A lysine on one strand of the target stood out in this site, since the starting binder met it from a helix, the end of another helix and its tail. The target was a bacterial dinitrogenase iron-molybdenum cofactor biosynthesis domain-containing protein, and the binder an 84-residue helical minibinder. All structures and outcomes here were computed, so they are plausible predictions that no measurement has confirmed.

Target sequence: MDKIALIRIAVPTNDEVNIFPKMLGMADKMFIYEINEVQIKLIEKRNNPYAKTQQHLKTLDVYELLHDCEIIISAHIGKKGIQRLQERGVKLMYKKGNIQKALQDIL

Starting binder: SKADVRRARRILRELERVARKVPGGGAALRLVARSQRRLARDGSAKVITKIYIRLKLFFKRHARKFPGQAAKVKRLLLAMPIDQ

Here is the predicted structure of the unmutated complex.
């Protein structure tokens, strides 16, 4: 079956322009992008219902929120979050600032 | 970093060996060779990330061509040093 291959990337954000500058789980939203060989497309603005929950409880819930993503671009990710995501084979990229600029560095 | 470049270089050599074992692996060999040349010119984190993305998309698209090598390819791609 010749499917177009895709990689899904999650980016936490509150202002929809910049990568959320604090811990991943505190962001109001997760922007979900799909990459193929030619382009990156925003496919979903996913709300984070756990944004105001205690950090250690957020780790499991944030993982479920981002279950379909293979890369996370974030300014900060907690130690337990790092361990959990690495166990599932998720790549973590630490970046700050403008979302579009960070995405351009990938292609 | 220099360590990241060395690790990426080793992973590309292993992927080259995978591609040589598989009938019809010519496209994979060409992609690996391009990636090796790109890495030799520029060992930056950006280039390593771009190499990773291209390899991952390629092997996802062509997964059925590498049935005996799928676990090894997955392991090698997970080892790519893009976690900064």
């Amino acid at each position: 079956m010749d499917k177009i291959a895709l990689i899904r990337i999650a980016v936490p954000t509150n202002d929809e322009v910049n990568i959320f500058p604090k811990m991943l789980g505190m962001a109001d939203k997760m922007f979900i992008y799909e990459i193929n060989e030619v382009q990156i497309k925003l496919i979903e603005k996913r709300n984070n219902p756990y944004a105001k929950t205690q950090q250690h409880l957020k780790t499991l819930d944030v993982y479920e929120l981002l279950h379909d993503c293979e890369i996370i671009i974030s300014a900060h990710i907690g130690k337990k979050g790092i361990q959990r995501l690495q166990e599932r084979g998720v790549k973590l990229m630490y970046k700050k600032g403008n979302i579009q600029k960070a995405l351009q560095d990938i292609l | 970093s220099k360590a990241d470049v060395r690790r990426a270089r080793r992973i590309l050599r292993e992927l080259e060996r995978v591609a040589r074992k598989v009938p019809g692996g010519g496209a994979a060999l060409r992609l690996v060779a391009r990636s090796q040349r790109r890495l030799a010119r520029d060992g930056s984190a950006k280039v390593i990330t771009k190499i990773y993305i291209r390899l991952k998309l390629f092997f996802k698209r062509h997964a059925r061509k590498f049935p005996g090598q799928a676990a090894k390819v997955k392991r090698l791609l997970l080892a790519m040093p893009i976690d900064q």

That lysine was target K91, whose backbone hydrogen-bonded to binder L78 and M80. The binder's third helix lay across target I7, I35, M93 and I106, with salt bridges to target E70 and D105 on either side. Below, residues belong to the binder unless assigned to the target.

## Mutant 1: K50E and A79S

K50, in helix 3, rested on target I106 and L107, while A79, in helix 4, grazed target K91. I flagged K50E with A79S as probably looser than the starting design in the model. E50 hardly reached target I106, S79 stayed peripheral, and K46 lost its salt bridge to target D105. A carboxylate may have been unwelcome near that aspartate and the target's C-terminus.

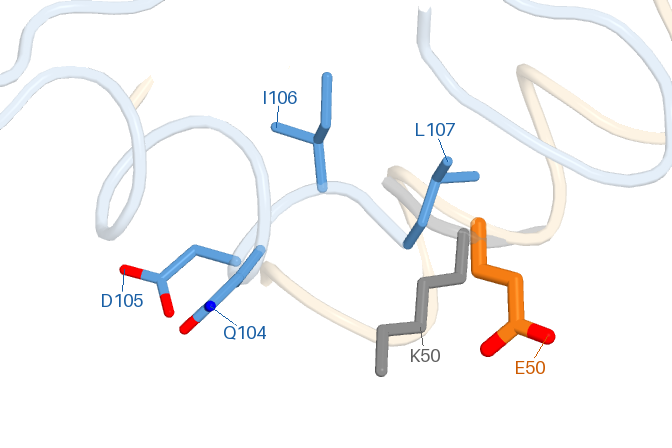
K50E beside target Q104 to L107, with the old side chain gray, the new one orange and target residues blue. Dashes in these pictures mark polar contacts in a single prediction; some don't hold up in repeat predictions, and the text doesn't count them.

## Mutant 2: A45P and I82S

A45, early in helix 3, had no lasting target contact, and I82, in the tail, leaned on target K91. Predicted binding after A45P and I82S improved, tentatively. S82 hydrogen-bonded to the backbone of target L92, and D83 moved its own bond to the backbone of target Y94. Better pairing of tail and strand was a plausible cause, though P45 could have helped without touching the target. This mutant became the incumbent.

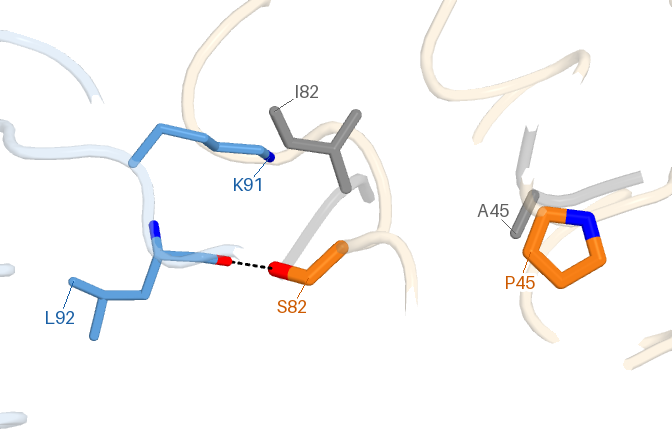
I82S and A45P, with target K91 and L92.

## Mutant 3: L57S

L57, in helix 3, sat among target A5, L6, I7, N36 and E37. With L57S in this binder, predicted binding went down sharply. Serine hydrogen-bonded to the backbone of target A5, but that apparently did not repay the lost nonpolar packing in this background. D83 also let go of target Y94.

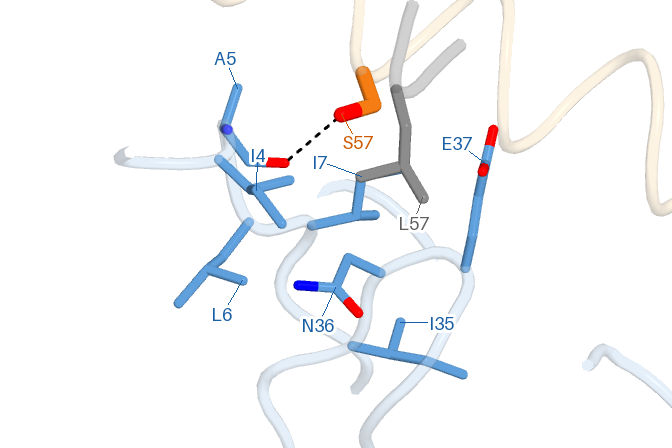
L57S amid target I4 to I7 and I35 to E37.

## Mutant 4: K56F and L57A

K56 lay against target I7 and formed a salt bridge with target E70, next to the patch that L57 covered. I'd call K56F with L57A a heavy loser for predicted binding. The model could no longer place the binder reliably, leaving no contacts from which to apportion blame.

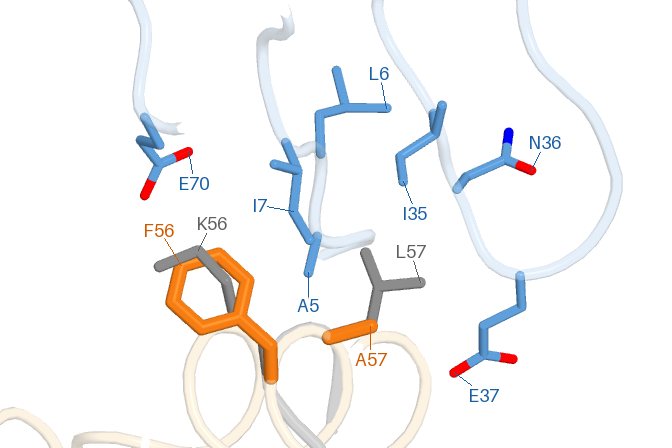
K56F and L57A laid onto the incumbent's pose, near target I7, I35 and E70.

## Mutant 5: V47T and L57A

V47, in helix 3, made no consistent contact, whereas L57 spanned the target loops bearing L6 and N36. I flagged V47T with L57A as probably far looser than the incumbent, as modelled. No dependable arrangement emerged. Suspicion fell on the alanine, which this mutant shared with the previous one.

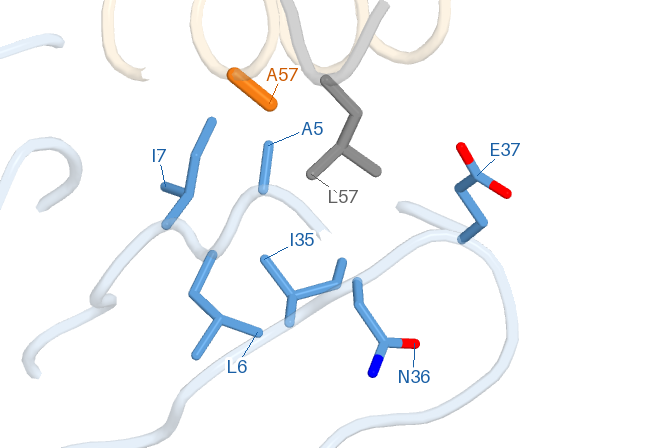
L57A with target A5 to I7 and I35 to E37.

## Mutant 6: L57A

Here L57A came alone, trimming the leucine that touched target A5 to I7, N36 and E37. Predicted binding after the change was greatly reduced, tentatively. The binder's position was again uncertain. In this background the alanine was enough to do the damage, perhaps because docking relied on the leucine's packing.

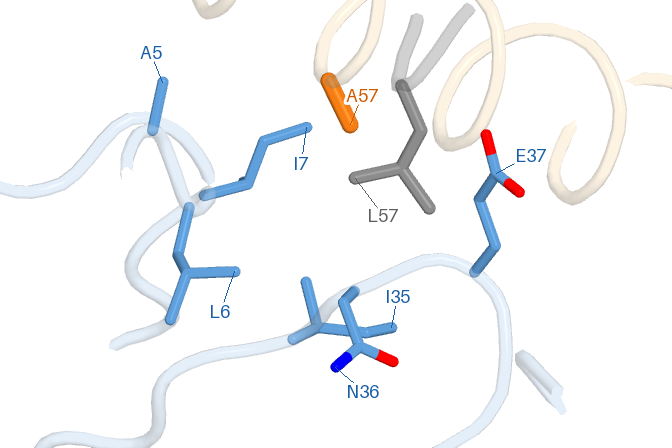
L57A beside target residues including L6, I7 and N36.

## Mutant 7: L57R

L57R put a long, charged side chain where leucine had lain between target L6 and N36. When it was made, computed binding went down steeply. R57 touched only target I7 and E37, and formed no salt bridge with the glutamate. Its guanidinium group probably fitted this partly nonpolar patch poorly.

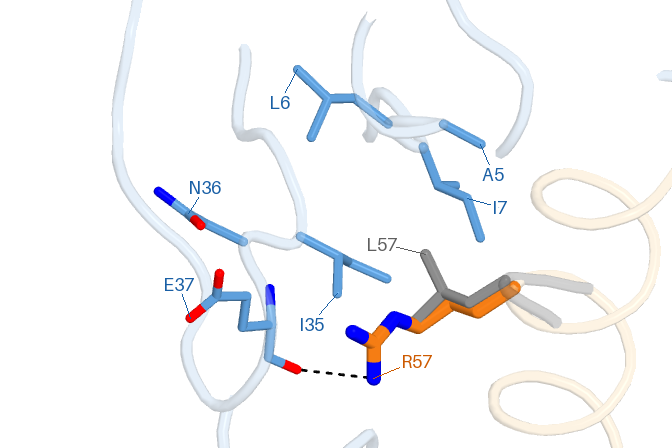
L57R near target residues including I7 and E37.

## Mutant 8: K50R and Y52W

K50 touched target L107, and Y52, also in helix 3, lay on target K91 and M93. I'd call K50R with Y52W a predicted loser by a wide margin. R50 gained hydrogen bonds to the backbone of target Q104 and L107, while W52 exchanged target M93 for I71. L78 lost its backbone bond to target K91, so the added bulk may have disturbed the fit along the strand.

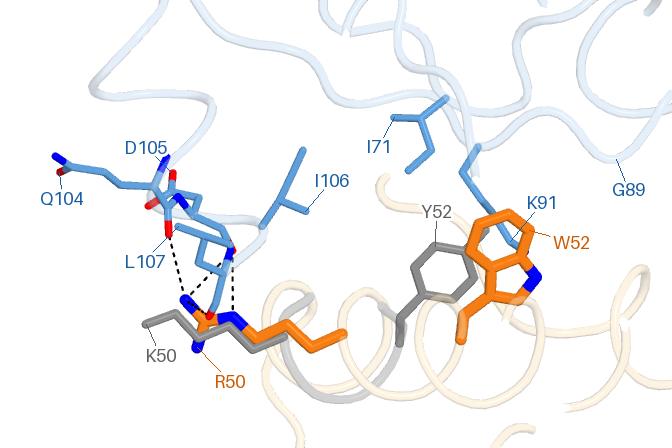
K50R and Y52W with target I71, K91 and Q104 to L107.

## Mutant 9: L57I and L77G

L57 occupied its patch around target I7, and L77, in helix 4, just brushed target K91. I flagged L57I with L77G as expected to be much looser than the incumbent. The complex was too uncertain to read. Isoleucine branches close to the backbone and glycine tends to destabilize helices, so either could have been responsible.

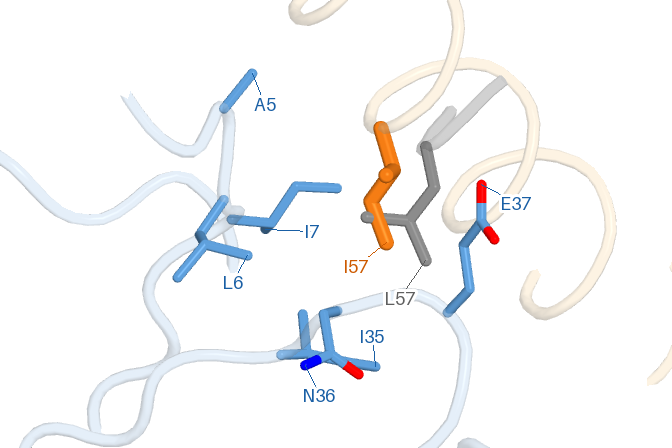
L57I among target A5 to I7 and I35 to E37.

## Mutant 10: K56W and L57A

K56 paired with target E70, and both it and L57 touched target I7. Modelled binding after K56W and L57A was, tentatively, much reduced. No trustworthy docking remained, suggesting that a large aromatic neighbour could not by itself replace the leucine.

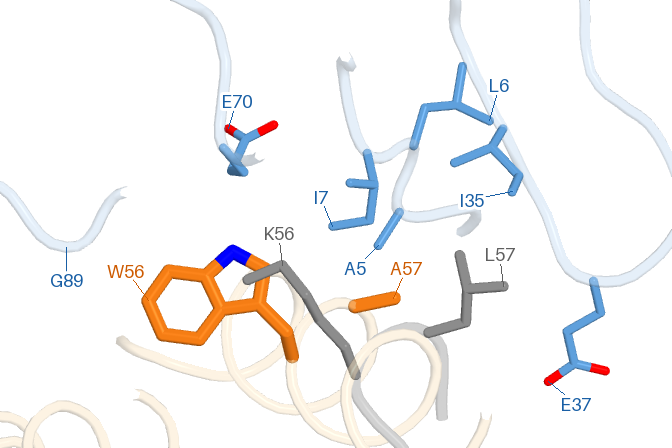
K56W and L57A near target I7, I35, E70 and G89.

## Mutant 11: Y52E and S82P

Y52 covered target K91 and M93, and S82 bonded to the backbone of target L92. With Y52E and S82P, predicted binding went down. E52 formed a salt bridge with target K91 but left target M93, and P82 held no steady contact. Proline has neither a hydroxyl nor an amide hydrogen, and the new charge pair seemingly did not cover the combined losses.

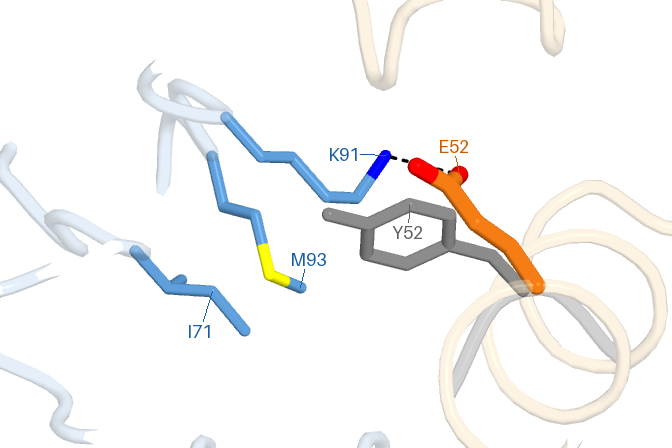
Y52E with target I71, K91 and M93.

## Mutant 12: V18A and K56F

V18, in helix 1, had no regular contact with the target, while K56 met target I7 and E70. I'd call V18A with K56F a winner for predicted binding. F56 lay against the same residues without the salt bridge. Elsewhere K50 paired with target D105, I53 reached target M93, and R54 reached target L107. The ring may have suited target I7, or A18 may have altered how the helices packed. Both changes entered the incumbent.

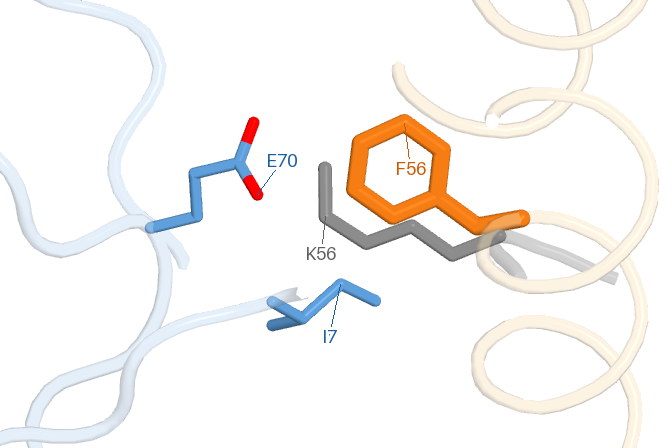
K56F beside target I7 and E70.

## Mutant 13: K60L and R64P

Late in helix 3, K60 touched target A5 and paired with target E70, and R64 rested on target M1. I flagged K60L with R64P as probably far looser in the prediction. The binder shifted: L60 met target L6, N36 and E37, P64 lost contact, and L57 left target I7. Either the missing salt bridge or a proline-distorted helix could explain this.

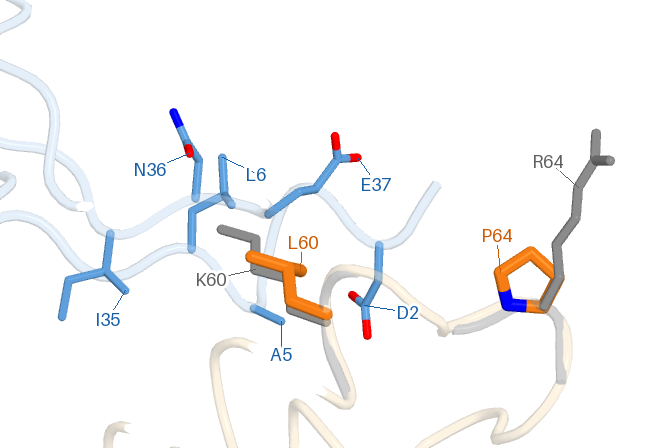
K60L and R64P, with the old binder laid onto the new pose, near target A5, L6, N36 and E37.

## Mutant 14: L57A

In the incumbent carrying A18 and F56, L57 touched target I7, I35 and N36. Predicted binding after L57A improved, tentatively, and the change was kept. A57 touched only target I35, but I53 gained target I71, R61 gained target L6, and K74 formed a salt bridge with target E70. The small side chain may have let the helices settle closer.

This design differed from mutant 4 only by V18A, so a position outside the interface decided how F56 and A57 fared together. The contacts did not reveal how.

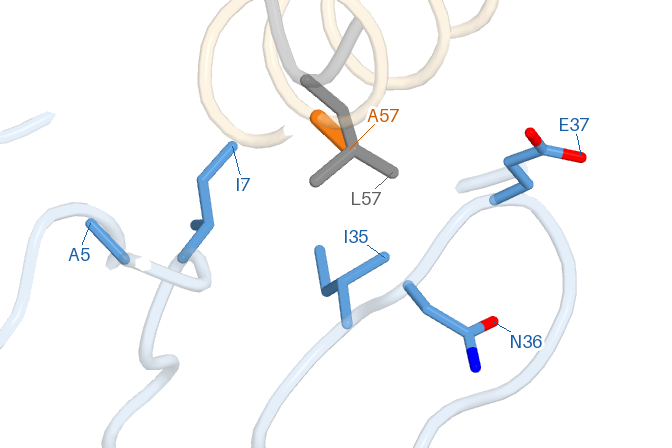
L57A with target A5, I7 and I35 to E37.

## Mutant 15: F58L

F58, in helix 3, only skimmed target E37. Once F58L was made, expected binding went down a long way. The model found no convincing placement. So faint a contact could not explain that, although the ring may have supported the binder's own fold.

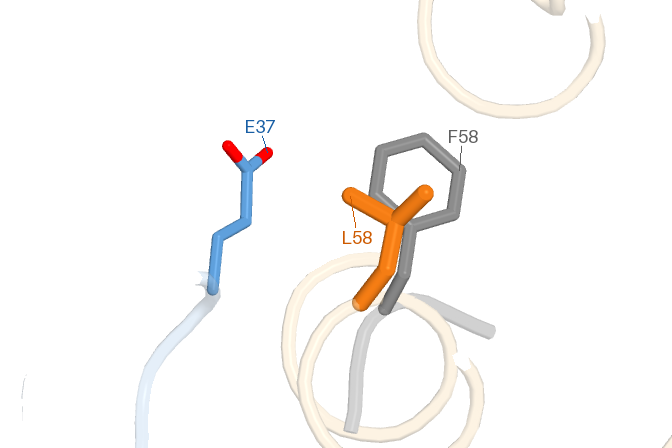
F58L laid onto the incumbent's pose, beside target E37.

## Mutant 16: L78D and S82V

L78, in helix 4, covered target G89, V90 and K91, and S82 hydrogen-bonded to target L92 and Y94. I'd call L78D with S82V a major loser for modelled binding. No reliable complex resulted. Burying a carboxylate and removing the serine hydroxyl could each have weakened the hold on the strand.

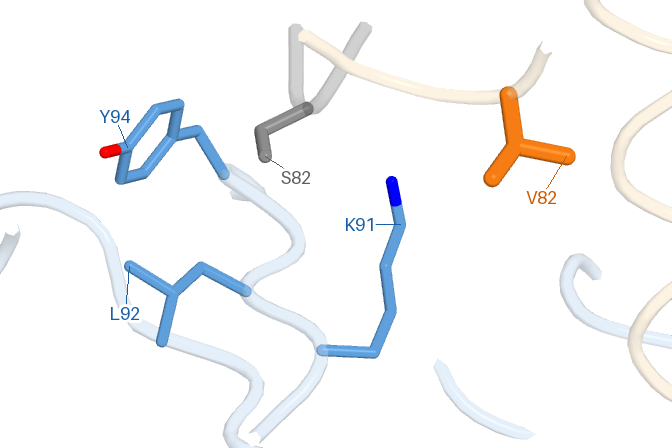
S82V laid onto the incumbent's pose, with target K91, L92 and Y94.

## Mutant 17: R54Y

R54, in helix 3, leaned on target L107. I flagged R54Y as probably looser than the incumbent, by computation. Y54 kept that contact and added target E37, but R38 and I53 lost target L107, and K50 lost its salt bridge to target D105. The rigid, uncharged ring perhaps unsettled the contacts around the target's C-terminus.

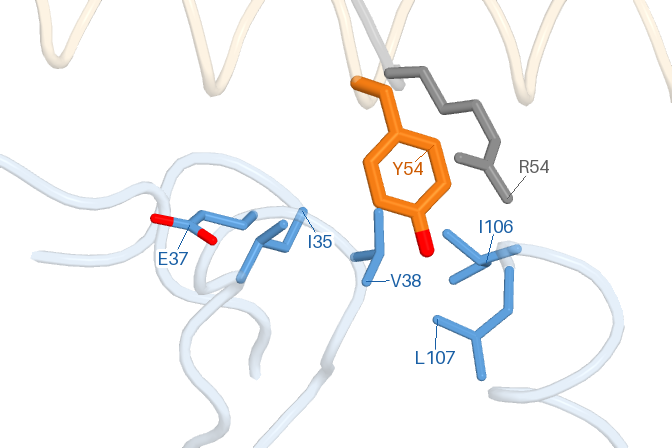
R54Y near target E37, V38, I106 and L107.

## Mutant 18: K50Q

K50 paired with target D105 and lay along target I106 and L107. Predicted binding after K50Q was about unchanged, tentatively, and the incumbent stayed. Q50 preserved the packing and hydrogen-bonded to the backbone of target D105, though R38 lost its bond to target L107. A long polar side chain seemed sufficient without the positive charge.

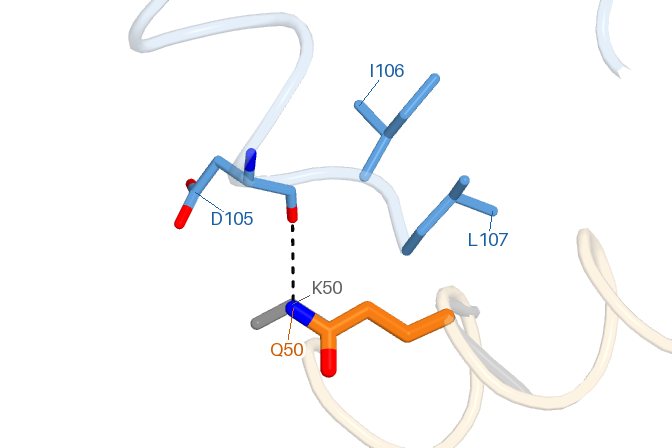
K50Q with target D105, I106 and L107.

## Mutant 19: I53L and S82K

I53, in helix 3, nestled among target I71, M93 and L107, and S82 bonded to target L92 and Y94. With I53L and S82K, predicted binding went down markedly. L53 abandoned target I71 and M93 for target I35 and I106, while A57 moved from target I35 to N36. K82 kept the backbone pairing with target Y94 but lost the bond to target L92. Either the altered packing or the missing hydroxyl could have been costly.

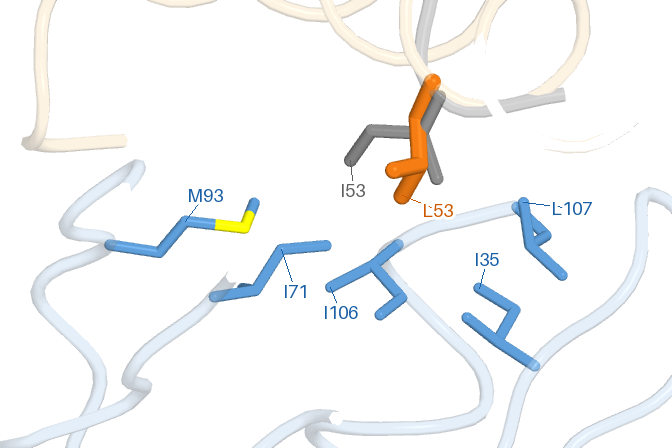
I53L among target I35, I71, M93, I106 and L107.

## The final design and the target's preferences

The best design was mutant 14, which carried V18A, A45P, K56F, L57A and I82S and was predicted to bind far better than the start.

Final binder: SKADVRRARRILRELERAARKVPGGGAALRLVARSQRRLARDGSPKVITKIYIRLFAFFKRHARKFPGQAAKVKRLLLAMPSDQ

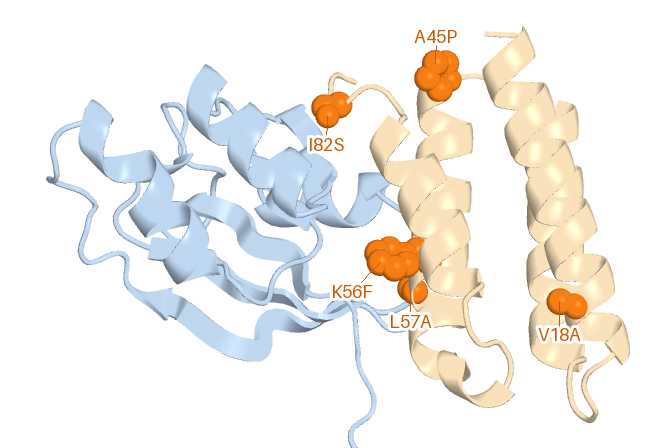
The whole final complex, with the target pale blue, the binder pale orange and side chains that differ from the start as orange spheres.

The predictions favored a nonpolar centre on helix 3, with I53 against target I71 and M93, F56 against target I7, and A57 against target I35. Position 57 depended on its background. Leucine beat every replacement tried while V18 remained, and alanine won only alongside both A18 and F56, so those three are best transferred together.

Around that centre, the favored design offered long basic side chains: K46 and K50 to target D105, K60 and K74 to target E70, and R61 to target E37. Glutamine served about equally at position 50, and arginine outperformed tyrosine at 54. Along the target strand from K91 to Y94, the predictions favored backbone hydrogen bonds, supported by nonpolar L78 and a small hydrogen-bonding serine at 82.

They argued against replacing F58 with leucine, however peripheral it looked. Less certainly, because these changes came in pairs, they also disfavored acids at 50, 52 and 78, added bulk at 50 and 52, leucine at 53 or 60, helix breakers at 64 or 77, and loss of the serine at 82.